# Side-chain replacements in a minibinder against bacterial ScpB

Target, the ScpB subunit of the SMC-Scp complex: MSKTIKTLTALLMISDGPESKKSLCEKFEIDNEELESLISEINNSFQENNYGFYIKTTSNNIDLCIVDDVNKELSDKLPESVLKGLSTPALETLAIIAYEQPVTKLKISEIRGVDSDSSIKTLESRGLIEKGGELEIPGGPILYKTTELFLQKMGIGNLEDLPRIGSLFEIKEEE

Starting 65-residue minibinder: MIIEFKPDIDLHGFPPEVLLIFLVYLAYKVREYSNFDEESLEKFKKFYERVERIIKEKEEEEKRQ

The binder's first helix lay against a largely hydrophobic target surface that included L91, A95, Y99, M154 and P163. Its N-terminal strand paired with the target's strand at F169 to K172. Throughout, residues numbered above 65 are the target's and the rest are the binder's. All structures and outcomes here were computed, and none was tested experimentally.

## Mutant 1: M1S, P15T

After M1S and P15T, the interface was predicted to be more stable than at the start. M1 had rested against target I171, whereas S1 made a backbone hydrogen bond with E174. P15 had only grazed M154, but T15 hydrogen-bonded to its backbone, which proline, lacking a donor, cannot do. Either bond may have helped, and this became the current lead.

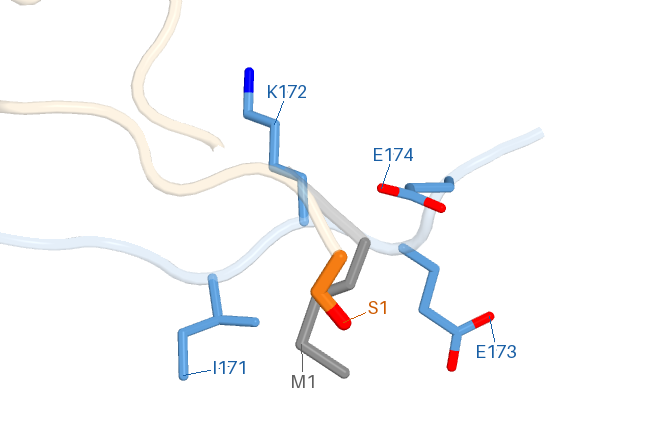
M1S beside target I171 to E174, with the old side chain gray, the new one orange and target residues blue. The close-ups each come from a single predicted structure, whose polar contacts are dashed; the description keeps to bonds found in a majority of the models.

## Mutant 2: I3T, K6H, F14Y, V24I

With I3T, K6H, F14Y and V24I, the binder's modelled hold tightened. H6 kept the backbone bond to target L168 and exchanged lysine's salt bridge to E170 for a hydrogen bond. T3 still met F169, and Y14 still met P163. The larger I24 perhaps filled the space against L91, E92 and A95 better, though its effect was not isolated. All four were carried forward.

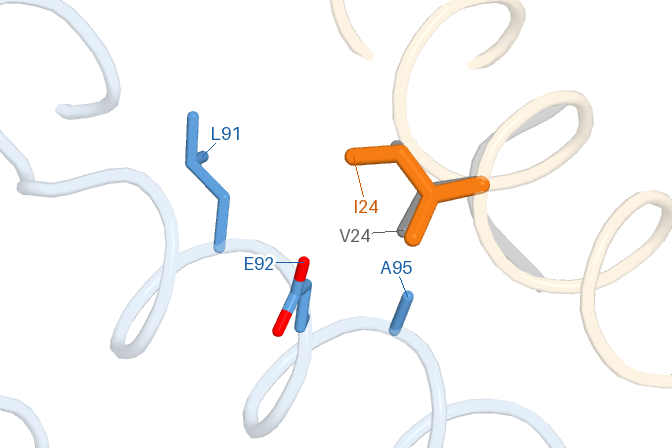
V24I with target L91, E92 and A95.

## Mutant 3: I9A, Y25F

I9A with Y25F appeared strongly detrimental to predicted binding. Without its hydroxyl, residue 25 lost the hydrogen bond to target E100, and its contacts with A95, I96 and I165 went too. A9 scarcely reached L168, which isoleucine had covered. Either loss could have been costly, and neither replacement was kept.

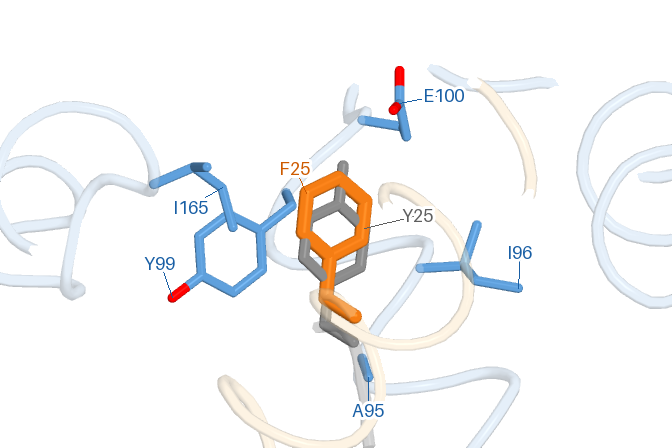
Y25F among target A95, I96, Y99, E100 and I165.

## Mutant 4: F5Y, V18A

The expected effect of F5Y and V18A on affinity was severely detrimental. Y5 only brushed target L168 and F169, where phenylalanine had nestled, and A18 kept M154 but lost P163. The binder shifted and its strand pairing changed. An added hydroxyl and a smaller side chain may both have suited these greasy surfaces poorly. The current lead stood.

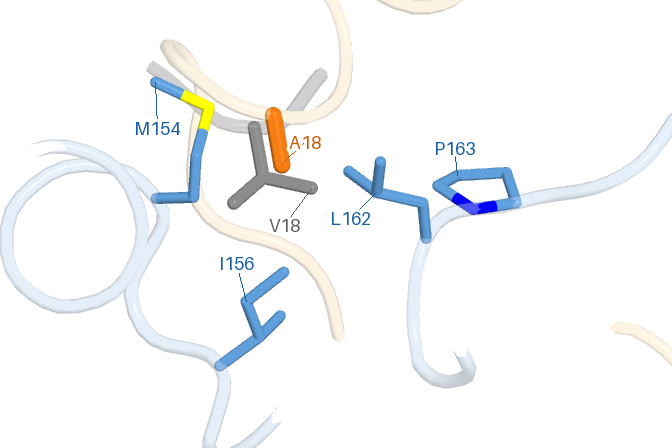
V18A near target M154, I156, L162 and P163.

## Mutant 5: E17Q, Y33Q

The modelled interface after E17Q and Y33Q was about as stable as before. Q17 lay against target L83 and M154 as glutamate had, suggesting that the charge mattered little. Q33 gave up I171 but retained F169. Neither was adopted.

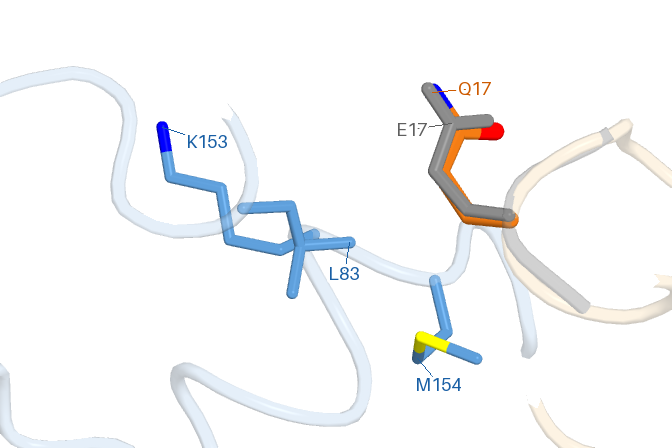
E17Q near target L83, K153 and M154, with the old binder laid onto the new pose.

## Mutant 6: F22M, L26A

With F22M and L26A, the predicted hold loosened sharply. M22 kept target P163 and I165 but lost L168, while A26 was nearly out of reach of leucine's partners, I165 and F169. Thinner hydrophobic packing was the likely cause, and the pair was dropped.

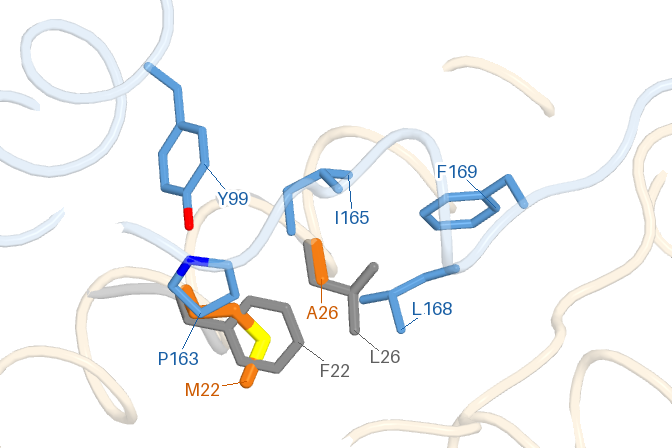
F22M and L26A with target P163, I165, L168 and F169.

## Mutant 7: F5V, I21V

F5V and I21V appeared very harmful to computed binding. V5 retained target F169 but not L168. V21 still touched A95, Y99 and M154 but no longer L83 or L94, and binder I2 lost its backbone bond to K172. Valine was probably too small at one or both positions, and the current lead remained.

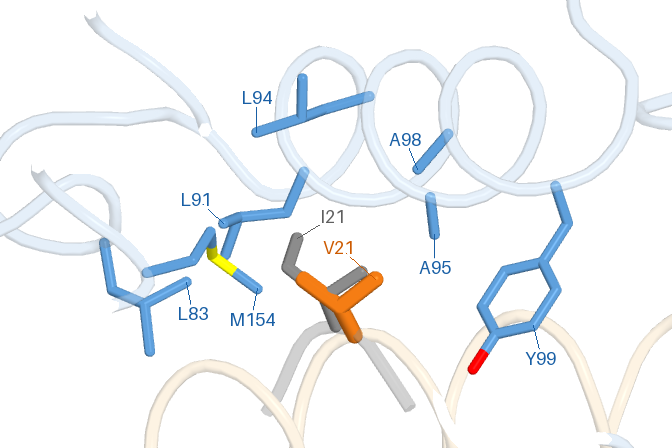
I21V amid target L83, L94, A95, Y99 and M154.

## Mutant 8: I2F, T3F, E4D, F22L

The predicted effect of I2F, T3F, E4D and F22L was a large loss of affinity. Both new phenylalanines reached target I171, and D4 preserved the salt bridge to K172. However, F2 lost E174, L22 lost I165, and the unchanged F5 came away from L168. Extra aromatic contact along the strand seemingly could not compensate, so nothing was kept.

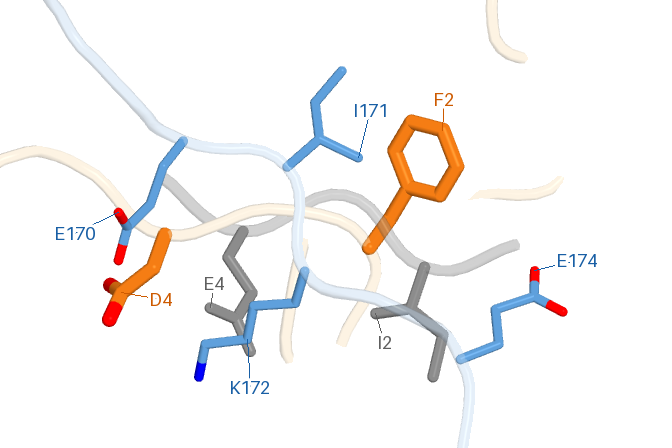
E4D and I2F along target E170, I171, K172 and E174.

## Mutant 9: T3N, I9R, L20E, I24V

After T3N, I9R, L20E and I24V, the computed interface was far less stable. N3 and R9 no longer settled on target F169 and L168, and the strand's backbone bonds to E170 and K172 disappeared. E20 kept L91 and added L83, placing a charge against leucines, while V24 kept isoleucine's partners. Polar groups at hydrophobic sites plausibly did the damage. The set was discarded.

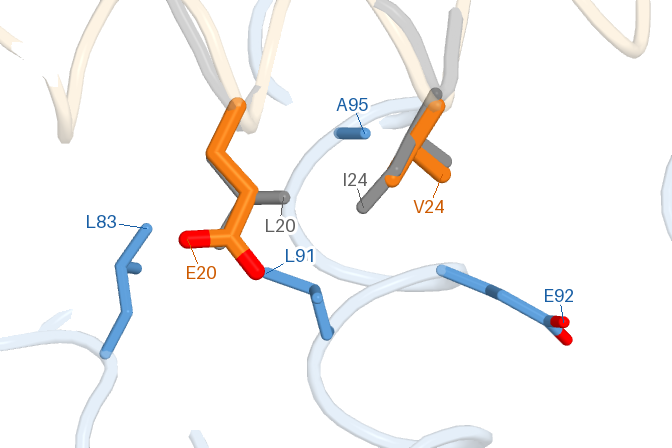
I24V and L20E facing target L83, L91, E92 and A95.

## Mutant 10: F5V, L26I

With F5V and L26I, the modelled grip weakened greatly. V5 again lost target L168, and binder I2 again lost its bond to K172. I26 kept I165 but traded F169 for L168. The repetition cast suspicion on F5V without clearing L26I, and the current lead stayed.

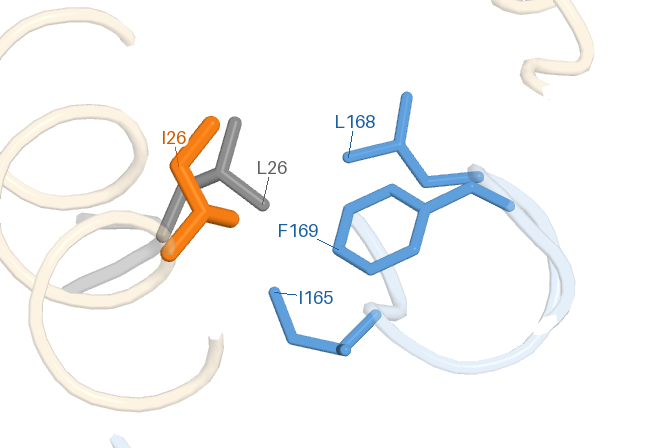
L26I beside target I165, L168 and F169.

## Mutant 11: S1D, E4F, I21L, K29E

S1D, E4F, I21L and K29E looked highly detrimental to predicted binding. F4 moved onto target L168 and F169, giving up the E170 backbone bond and K172 salt bridge. D1 took over backbone pairing with K172 from binder I2, suggesting a slipped strand. L21 exchanged Y99 for F150, and E29 lost F169. D1 and E29 also sat near E174 and E100 respectively, inviting repulsion. None was retained.

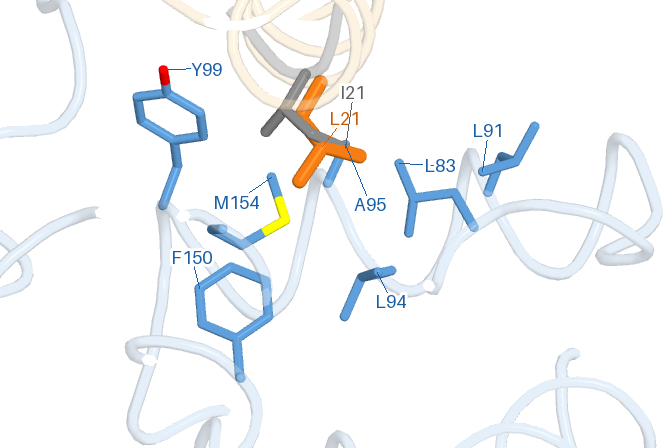
I21L among target L83, L94, A95, Y99, F150 and M154.

## Mutant 12: F5Y, F22E

The expected effect of F5Y and F22E on affinity was heavily detrimental. The binder could not be placed reliably, so no new contacts could be read. F5 had covered target L168 and F169, and F22 had covered P163, I165 and L168, where burying a carboxylate would presumably be expensive. Both replacements were dropped.

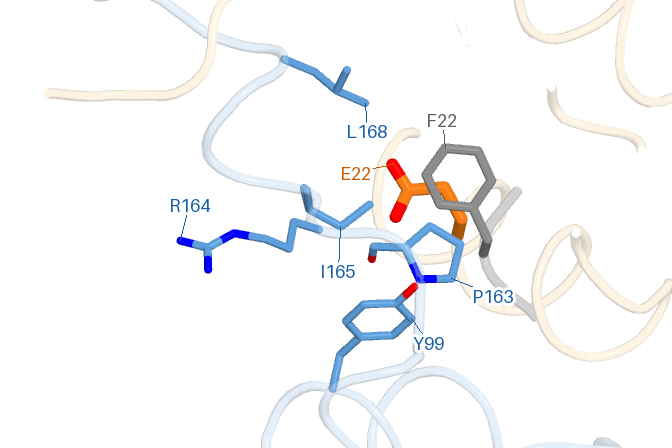
F22E near target P163, I165 and L168, with the mutant laid onto the earlier design's pose.

## Mutant 13: I2T, E17Q

After I2T and E17Q, predicted interface stability was essentially unchanged. T2 lost target E174 but kept the backbone bond to K172, consistent with threonine's preference for strands. Q17 held M154 but lost L83. Those lost contacts seemed dispensable, and the current lead remained.

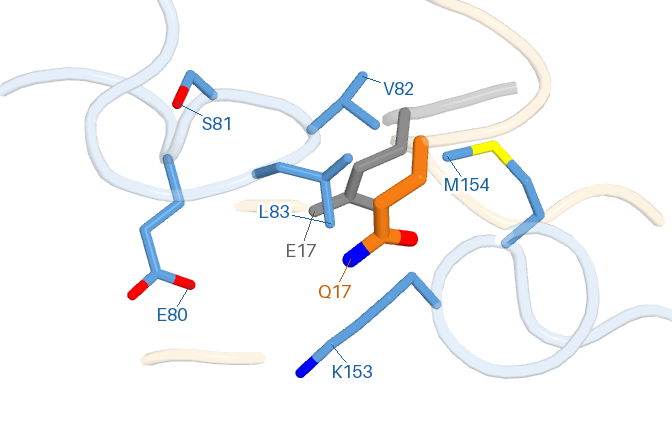
E17Q beside target S81, L83, K153 and M154.

## Mutant 14: I2T, I9V, Y28F, Y33Q

With I2T, I9V, Y28F and Y33Q, the computed hold became much looser. F28 lost tyrosine's hydrogen bond to target E92 and picked up I66 as the binder shifted. T2 lost E174, Q33 lost I171, and V9 still touched L168. I2T and Y33Q had each been tolerated before, pointing toward I9V, Y28F or the combination. The mutant was set aside.

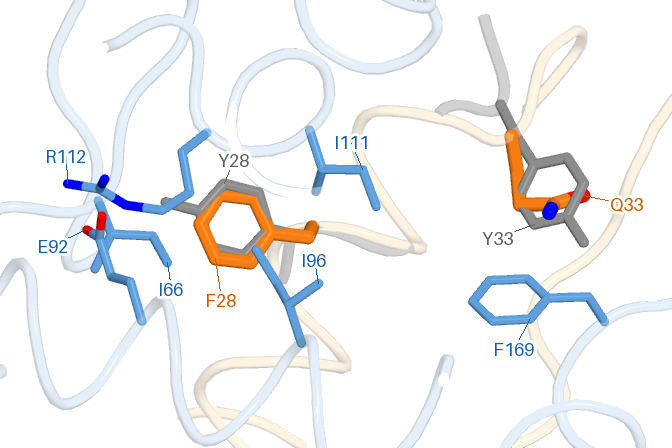
Y28F and Y33Q near target I66, E92, I96, I111, R112 and F169, with the old binder laid onto the new pose.

## Mutant 15: Y28F, F36M

Y28F with F36M appeared beneficial to predicted binding. F28 gave up the hydrogen bond but kept its ring against target E92, I96, I111 and R112, while M36 met F169 as phenylalanine had. These contacts did not explain the gain, though the result argued against blaming Y28F alone for the previous mutant. This became the current lead.

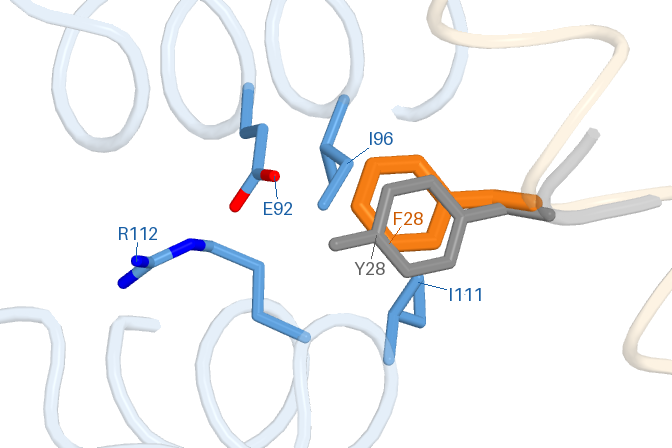
Y28F against target E92, I96, I111 and R112.

## Mutant 16: P7I, L20R, K29G, E59I

The computed effect of P7I, L20R, K29G and E59I was a steep fall in affinity. I7 lost proline's faint contact with target L168, and R20 only skimmed L91, leucine's former partner. G29 lost I165 and most of its contact with F169, and I59 forfeited the salt bridge to K84. The binder shifted, and glycine may also have weakened its helix. None was carried forward.

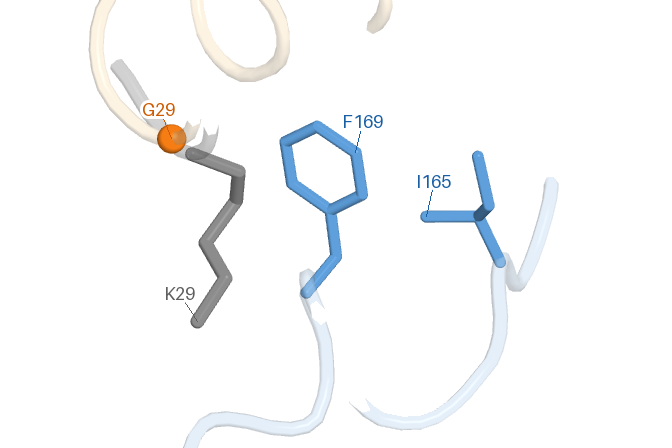
K29G beside target I165 and F169.

## What ScpB wants from a binder

The best design was mutant 15, carrying M1S, I3T, K6H, F14Y, P15T, V24I, Y28F and F36M. It was predicted to bind far better than the start.

Its sequence: SITEFHPDIDLHGYTPEVLLIFLIYLAFKVREYSNMDEESLEKFKKFYERVERIIKEKEEEEKRQ

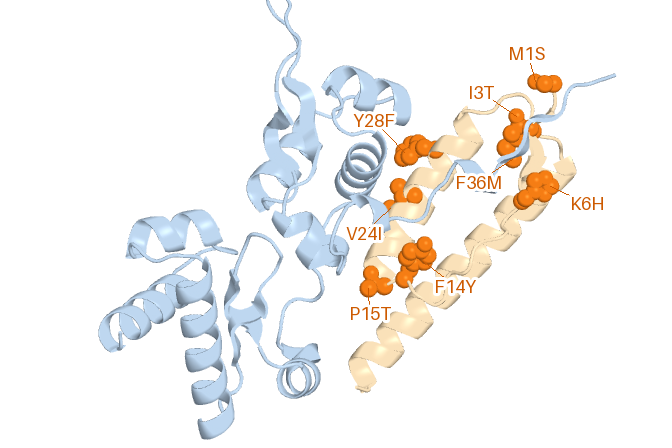
The whole final complex, with the target pale blue, the binder pale orange and side chains changed from the start as orange spheres.

The predictions favored a helix with a full hydrophobic face. Binder I21, I24, Y25 and an aromatic residue 28 covered the target's helices, with Y25 also hydrogen-bonding to E100. V18, F22 and L26 covered M154 and the stretch from P163 to F169. The predictions also favored a strand paired in register with target E170 and K172, supported by binder F5 and I9 against L168. Polar contacts from binder E4, H6, T15 and E59 completed the interface, while positions 2, 17 and 33 tolerated neutral polar side chains in some combinations.

Because replacements always came in groups, rules for single positions remain inferences. Taken together, the predictions disfavored shrinking the central hydrophobic side chains, putting tyrosine or valine at binder position 5, introducing charge at 9, 20 or 22, and adding acids beside the target's glutamates.